# Interface mutations in a nanobody against a thioesterase domain-containing protein

The target was a thioesterase domain-containing protein from Lactobacillaceae.

Target sequence: MNLLEELNIKIEHSTSQKTIISLKVSDVIKQPYGFVHGGINAVLAETAASIAANCVAPDGQIAIGASVNTNHLTPVSYGVLKAIAHPIHIGGSLQVWQVEIFQFPLHKLSSTSVVTTVFHAAPK

Starting nanobody, numbered sequentially rather than by an antibody scheme: QLQLVESGGGLVQAGGSLRLSCTASGSTIGMGWFRQGPGKEREFVAYIDFSLGETYYADSVKGRFTISRDNAKNTLYLQMNSLKSEDTAVYYCAAAEPSAGDEVVWGKGTRVTVSS

The two are predicted to dock like this:
Amino acid sequence: MNLLEELNIKIEHSTSQKTIISLKVSDVIKQPYGFVHGGINAVLAETAASIAANCVAPDGQIAIGASVNTNHLTPVSYGVLKAIAHPIHIGGSLQVWQVEIFQFPLHKLSSTSVVTTVFHAAPK
Amino acid sequence: QLQLVESGGGLVQAGGSLRLSCTASGSTIGMGWFRQGPGKEREFVAYIDFSLGETYYADSVKGRFTISRDNAKNTLYLQMNSLKSEDTAVYYCAAAEPSAGDEVVWGKGTRVTVSS
Repeated sequence: MNLLEELNIKIEHSTSQKTIISLKVSDVIKQPYGFVHGGINAVLAETAASIAANCVAPDGQIAIGASVNTNHLTPVSYGVLKAIAHPIHIGGSLQVWQVEIFQFPLHKLSSTSVVTTVFHAAPK
Repeated sequence: QLQLVESGGGLVQAGGSLRLSCTASGSTIGMGWFRQGPGKEREFVAYIDFSLGETYYADSVKGRFTISRDNAKNTLYLQMNSLKSEDTAVYYCAAAEPSAGDEVVWGKGTRVTVSS
């Protein structure tokens, strides 16, 4: 069981040009005041970017997160979080992604992130 | 422009049932119900996400309210059973079109009054 499975993160769409993942808001991801913990935004952003980057990883390689910079904009207490990743740059060794996270049903922007991924040799 | 039209509100005795409807004039990625009781702020009631096919409920209505949709009619329903006086409110349908930064579109609301 991995983190994506434990949090029940769903992949709605996965290409290098657009990747969408979703997370149902539940009590396990909330901080004590009843809002989703800000760190969940960073988890979603890195996950979406890594999925997008792995769409273009060369044979024998995987994409690994190198940095995540997340701004937490609007607190969330119910509904669904959807993270949408788009490329800023796809290079031979390093990729940069813009990730926005929206809350539904209100379609409010919850956070915005820039994620850097790098290619690394896959374990055999 | 997306427009939402609610219907089905009315006066009902406690313990009774009502079904609210909301017809959308265009495509949405999900739809929900909110309500505003007298002197209270608007609060979340229920949401259905069309891509996940999942439904979500406020704790205060779980087990009593059921959200559903009719894809052919582009219509959202809220079946409200075991109504309580606390459910008295104006009920609003809400949706967003798929675009970043767009404001939520709200219906005009339909009044539900629960009497004892």

All structures, and all gains, losses and neutral effects described here, were estimated by computation rather than measured.

## The binder's framework and loops

The first step, Y47M in the binder's framework, had a negative predicted effect. It replaced an aromatic ring with a flexible thioether chain, but neither version could be placed reliably on the target, so contacts offered no explanation. The starting design remained the incumbent.

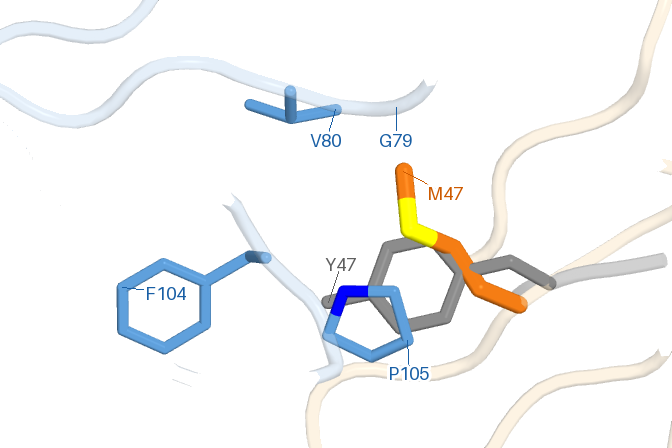
Y47M beside target Gly79, Val80, Phe104 and Pro105, with the old side chain in gray, the new one in orange and target residues in blue. Throughout, dashed lines are the polar contacts of just the one model drawn; the text counts only contacts that most of the models share.

L52D, in the binder's CDR2 loop, also gave a poorer predicted binder and was discarded. A hydrophobic side chain became a charged one, but with the binding mode uncertain before and after, the loss could not be traced to any interaction.

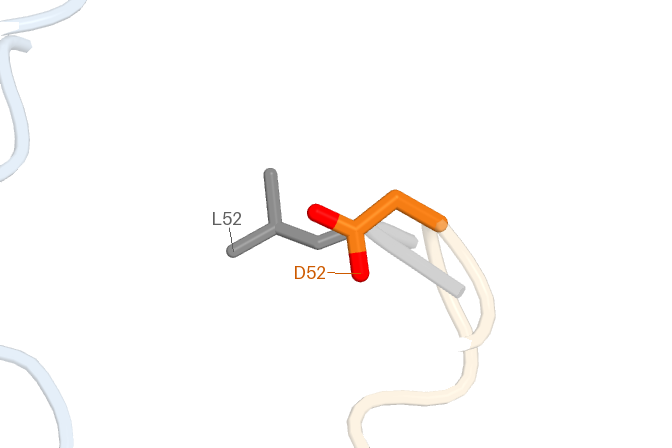
L52D, with the old binder laid onto the new pose.

V104L, in CDR3, produced a large predicted gain and became the incumbent. The nanobody now adopted a well-defined position, with its Leu104 resting against target His107. Leucine reaches one carbon further than valine and may have bridged a gap to the imidazole ring, although there was no dependable earlier structure for comparison.

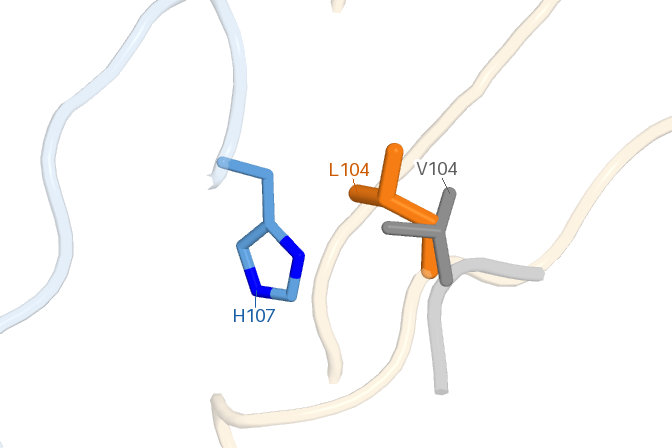
V104L and target His107, with the old binder superimposed on the new pose.

The predicted effect of D102I, in the same loop, was positive, and the mutation was kept. Binder Asp102 had packed only against target Phe102. Isoleucine contacted target Lys82, Ile84, Phe102 and Phe104, and its backbone hydrogen-bonded to target His107. This largely nonpolar strand surface probably suited a branched hydrocarbon better than a carboxylate, which is costly to remove from water.

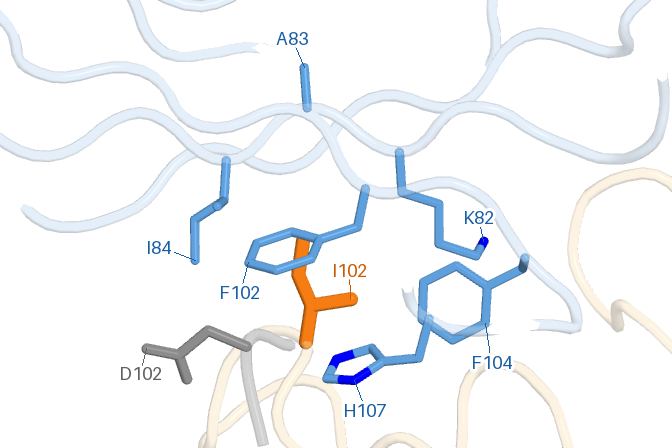
D102I among target Lys82, Ile84, Phe102, Phe104 and His107, with the old binder laid onto the new pose.

## Around target Glu12, Lys82 and Phe104

S51Q, in CDR2, led to a large predicted loss and was rejected. Binder Ser51 had both touched and hydrogen-bonded to target Glu12, whereas glutamine kept only the packing. In addition, binder Ile29 came away from target Glu12 and Lys82, and binder Asp49 from target Val80, suggesting that the longer side chain displaced its neighbours.

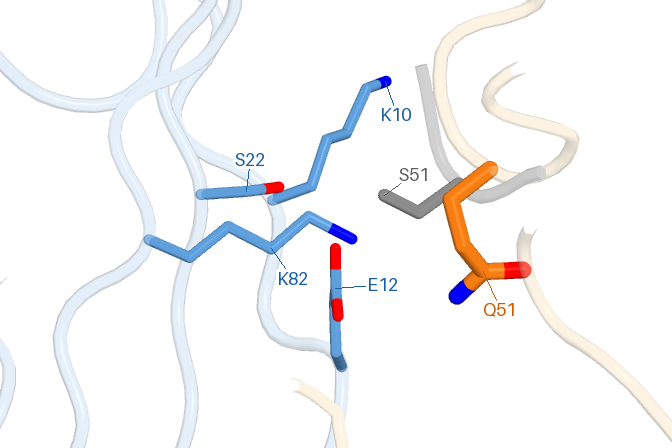
S51Q with target Lys10, Glu12, Ser22 and Lys82.

At the same position, S51T had a neutral predicted effect, so serine stayed. Threonine preserved the hydrogen bond and packing with target Glu12 and also reached target Lys10, while the backbone of binder Ser99 lost its bond to target Lys18. A compact polar substitute thus appeared to fit.

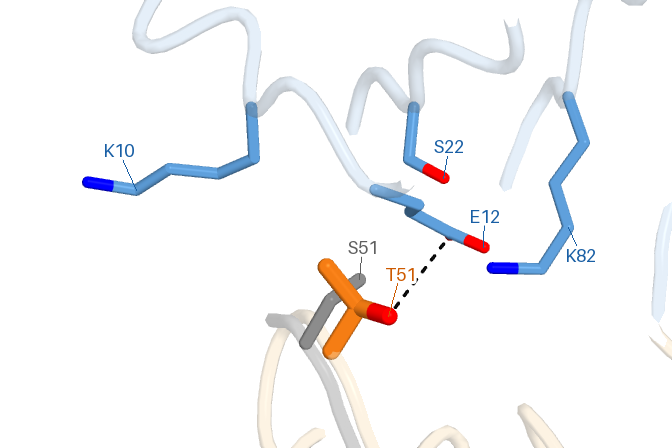
S51T beside target Lys10, Glu12, Ser22 and Lys82.

With D49N, the nanobody was a much poorer predicted binder, and the incumbent stood. Binder Asp49 had lain against target Val80 and formed a salt bridge with target Lys82, despite the like charge of target Glu12 nearby. The asparagine variant had no reliable placement. Because the amide is similar in size but uncharged, the attraction to the lysine probably mattered more than any repulsion from the glutamate.

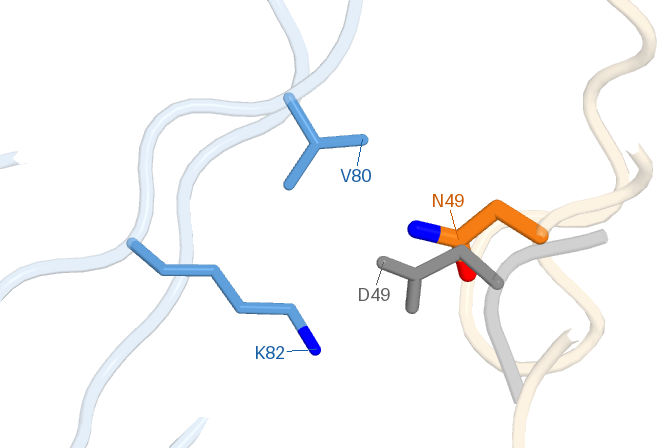
D49N with target Val80 and Lys82.

Y47L had a strongly negative predicted effect and was not retained. Binder Tyr47 had rested on target Phe104 and Pro105, and with leucine the arrangement of the complex became uncertain. Aromatic rings pack well against both phenylalanine and proline. As methionine had also fared poorly here, hydrophobicity alone seemed unable to replace the tyrosine's broad, flat ring.

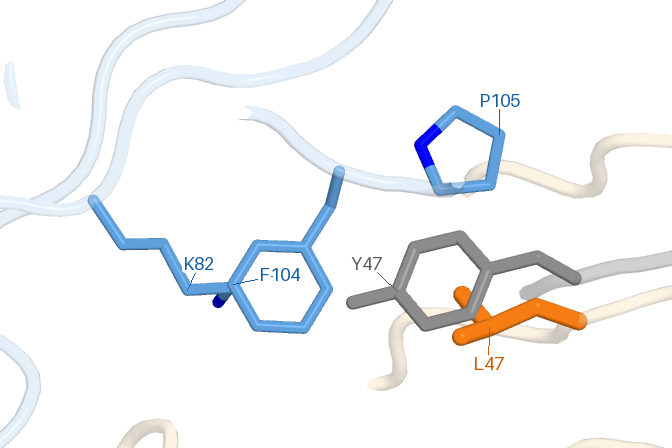
Y47L near target Lys82, Phe104 and Pro105.

## Around target Lys18, Lys24 and Gly79

P98A, in CDR3, yielded a predicted gain and was carried forward. Binder Pro98 had only grazed target Lys18 and Ile20, whereas Ala98 made a backbone hydrogen bond to that lysine. Hydrogen bonds from binder Ser51 to target Glu12 and from the binder's Ser99 backbone to target Lys18 disappeared. Given this trade, the benefit may have come from freeing the loop of proline's constraint more than from any single bond.

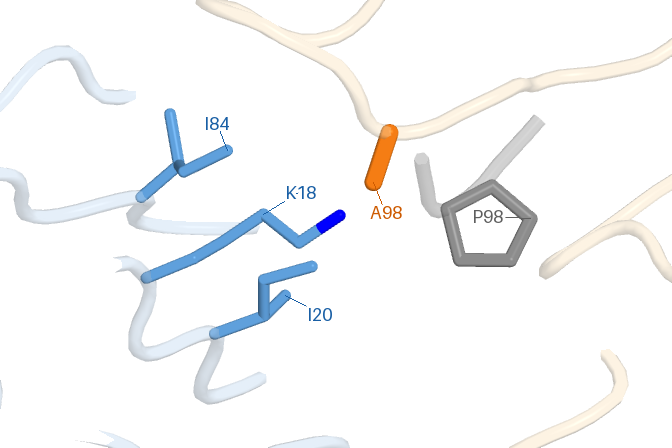
P98A with target Lys18, Ile20 and Ile84, the old binder overlaid on the new pose.

Next door, S99G left predicted binding about the same and was not adopted. Binder Ser99 had made only glancing contact with target Lys18 and Ile84, so its side chain probably contributed little. Glycine formed a backbone hydrogen bond to target His86 without evident benefit.

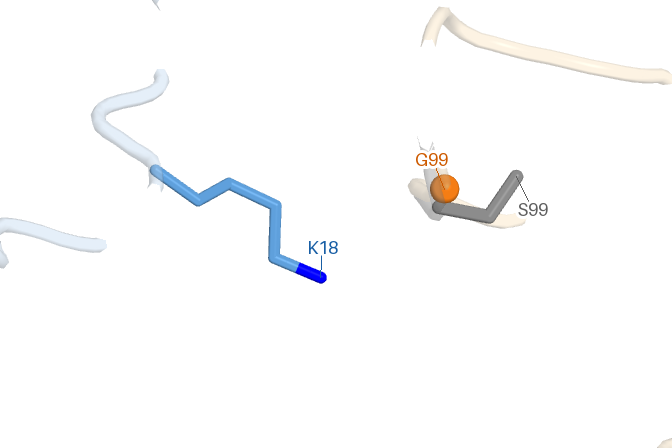
S99G beside target Lys18.

The pair E54L+S99T was also neutral in the prediction, and the incumbent was unchanged. Binder Leu54 still packed against target Lys24 but could not make the salt bridge formed by Glu54. Binder Thr99 merely brushed target Lys18, Ile84 and His86. This salt bridge therefore looked dispensable, although opposing effects of the two mutations could not be excluded.

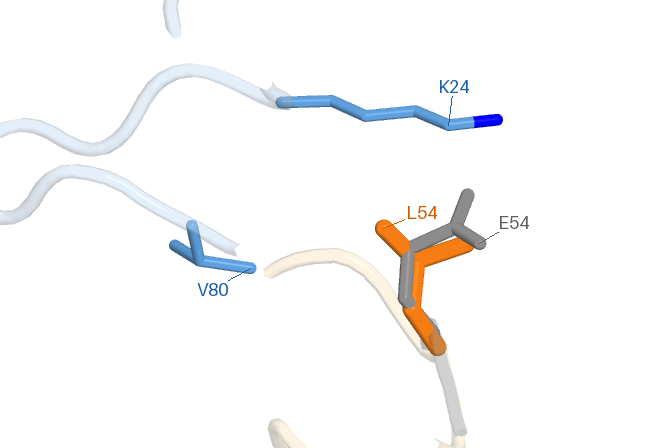
E54L with target Lys24 and Val80.

A large predicted loss followed Y56N, which was discarded. Binder Tyr56 had spanned target Tyr78, Gly79, Val80 and Pro105 and hydrogen-bonded to the glycine's backbone. Asparagine kept only marginal contact with target Tyr78, Gly79 and Pro105. Although it can donate hydrogen bonds, it was presumably too short to reach the same partner or to cover these loops.

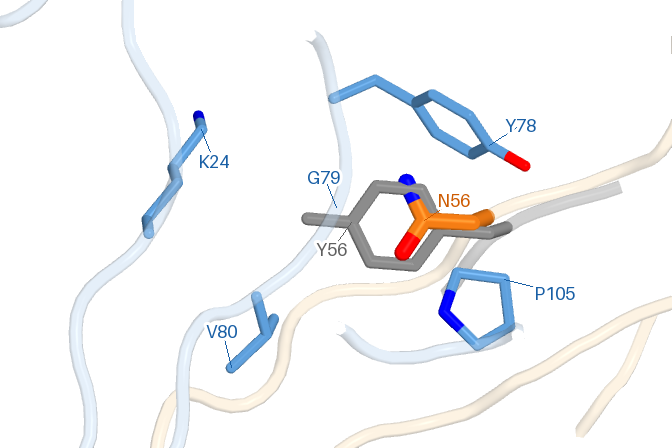
Y56N among target Lys24, Tyr78, Gly79, Val80 and Pro105.

A98S made no appreciable predicted difference, and alanine was retained. Binder Ser98 kept the backbone hydrogen bond to target Lys18 and added another through its hydroxyl. A bond to a flexible lysine competes with water, which may explain why it brought no advantage.

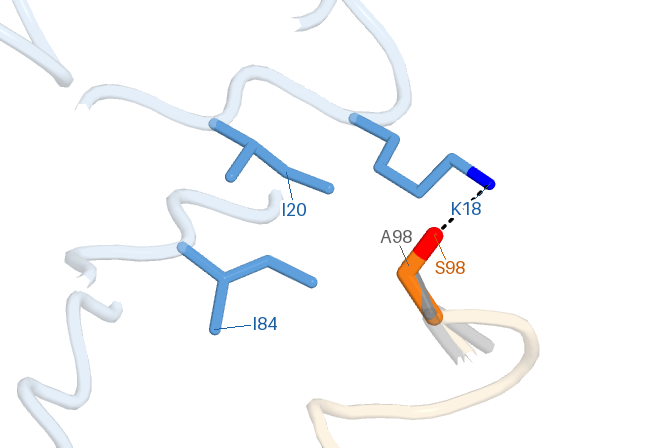
A98S with target Lys18, Ile20 and Ile84.

## The strand face surrounding target Lys82

For D49N+I102E, the predicted effect was strongly negative, and neither mutation was kept. Binder Asn49 lacked the salt bridge to target Lys82 and scarcely reached target Glu12, Ser22 and Val80. Binder Glu102 retained contact with target Ile84 and the backbone bond to target His107, but gave up target Lys82 and both phenylalanines. It instead hydrogen-bonded to target His86 and lay near the like-charged target Glu100. Among other shifts, binder Ala96 left target Phe104. Since D49N alone had already caused a large predicted loss, the share due to I102E was unresolved.

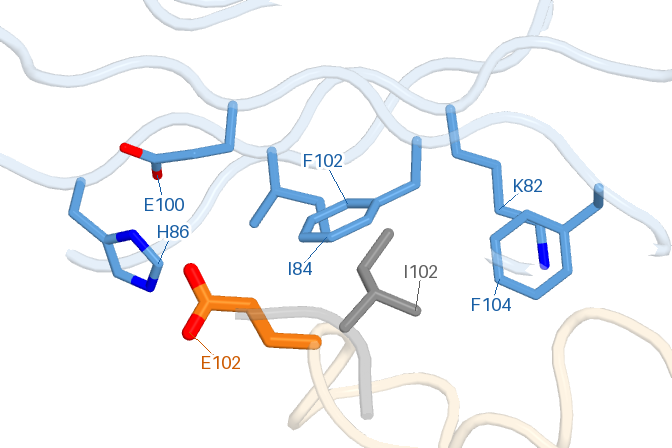
I102E among target Lys82, Ile84, His86, Glu100, Phe102 and Phe104.

I29N+D49P gave a much poorer predicted binder and was rejected. In the incumbent, Ile29 of CDR1 packed against target Glu12 and Lys82, while binder Asp49 paired with the same lysine. The double mutant could not be positioned with confidence. Lost nonpolar packing, lost charge and a proline-restricted backbone were all plausible causes that this step could not separate.

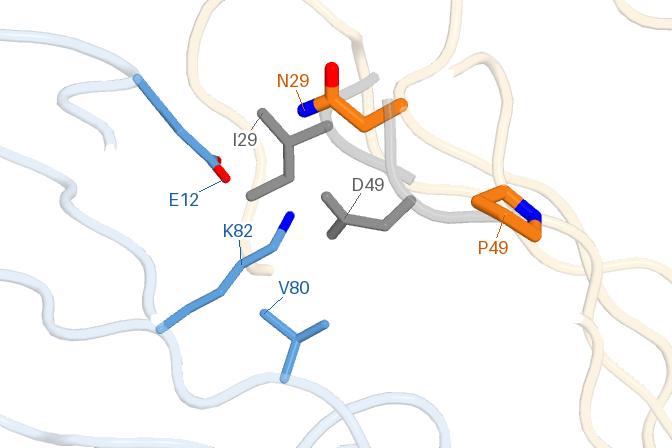
I29N+D49P with target Glu12, Val80 and Lys82.

I29L+A96L gave a better predicted binder, which became the incumbent. Binder Leu29 kept the contacts with target Glu12 and Lys82 and extended to target Ile20. Binder Leu96 added target Lys82 to the alanine's contact with target Phe104, which binder Leu104 now also touched. The binder's Ser99 backbone gained a hydrogen bond to target His86 as its Ala98 backbone lost the one to target Lys18. Fuller nonpolar packing around target Lys82 was a likely explanation, though neither leucine could be credited alone.

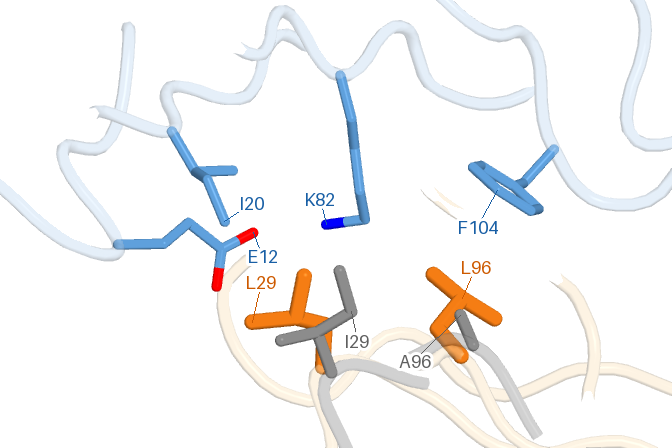
I29L+A96L among target Glu12, Ile20, Lys82 and Phe104.

## From target Lys10 to the Tyr78 loop

The predicted effect of S51N was negligible, and serine remained. By this stage binder Ser51 only skimmed target Lys10 and Glu12. Asparagine packed against the glutamate, while binder Leu52 lost contact with target Lys24. Together with the threonine and glutamine variants, this suggested a position that tolerated short polar residues but not a longer one.

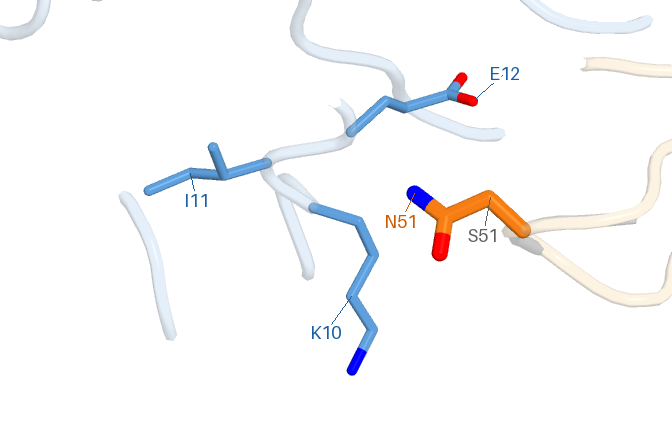
S51N beside target Lys10, Ile11 and Glu12.

L29I+Y56D brought a large predicted loss and was set aside. Restoring binder Ile29 removed the contact with target Ile20, and binder Asp56 retained only a faint touch on target Tyr78 in place of the tyrosine's packing and hydrogen bond. Binder Phe44 also separated from target Leu106, binder Leu104 left target Phe104, and the binder's Ser99 backbone switched from target His86 to Lys18. The resemblance to Y56N pointed to the missing tyrosine, although the two mutations were not isolated.

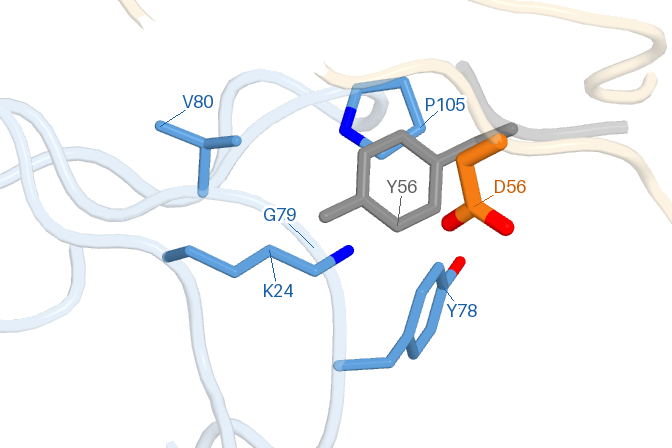
Y56D with target Lys24, Tyr78, Gly79, Val80 and Pro105.

L52D, repeated on the current incumbent, left predicted binding essentially level and was not taken up. Binder Leu52 had contacted target Lys10, Ser22, Leu23, Lys24 and Val80, whereas aspartate hardly reached target Lys24. Binder Tyr56 also lost its bond to target Gly79 and its contact with target Pro105, while binder Ser51 gained packing on target Lys10. The contacts did not explain why these losses cost so little. The same mutation had been unfavourable in the starting design, so its effect appeared to depend on the surrounding sequence.

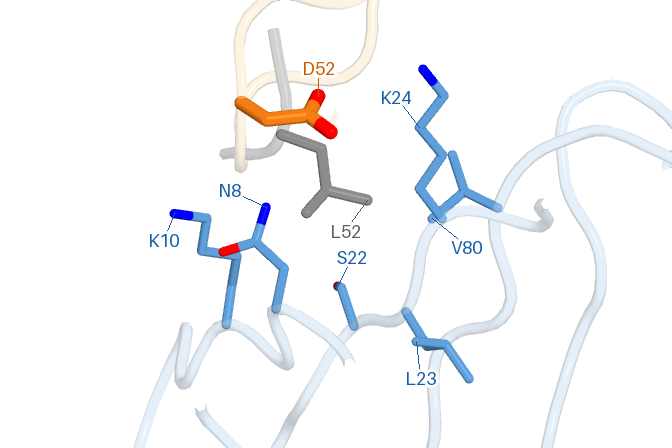
L52D among target Asn8, Lys10, Ser22, Leu23, Lys24 and Val80.

## The interface as a whole

The best design overall carried I29L+A96L+P98A+D102I+V104L. It was a far better predicted binder than the starting nanobody, and its interface was modelled with confidence.

Final sequence: QLQLVESGGGLVQAGGSLRLSCTASGSTLGMGWFRQGPGKEREFVAYIDFSLGETYYADSVKGRFTISRDNAKNTLYLQMNSLKSEDTAVYYCAALEASAGIELVWGKGTRVTVSS

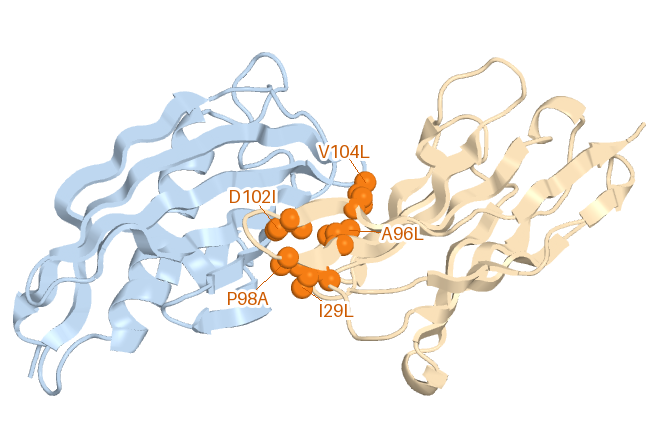
The whole final complex, with the target in pale blue, the binder in pale orange and side chains that differ from the start as orange spheres.

The predictions favoured a binder that covered the target's strands with aliphatic side chains. Binder Leu104 lay against target Phe104 and His107, and binder Ile102 covered the patch formed by target Lys82, Ile84, Phe102 and Phe104. Leucines at binder positions 29 and 96, favoured as a pair, packed around target Lys82, whose charge was met by binder Asp49. The target's loops were best served by aromatic residues, with binder Tyr47 against target Phe104 and Pro105, and binder Tyr56 across target Tyr78 to Val80.

Elsewhere the predictions were more permissive. Binder position 51 accepted serine, threonine or asparagine, position 98 alanine or serine, and position 99 other small residues. Binder Leu52 and Glu54 appeared replaceable in the later designs despite their contacts. The changes to avoid, on this computed evidence, were removing the charge at binder position 49, exchanging either tyrosine for a smaller non-aromatic residue, lengthening position 51 to glutamine, and returning to proline at 98, an acidic residue at 102 or the shorter valine at 104.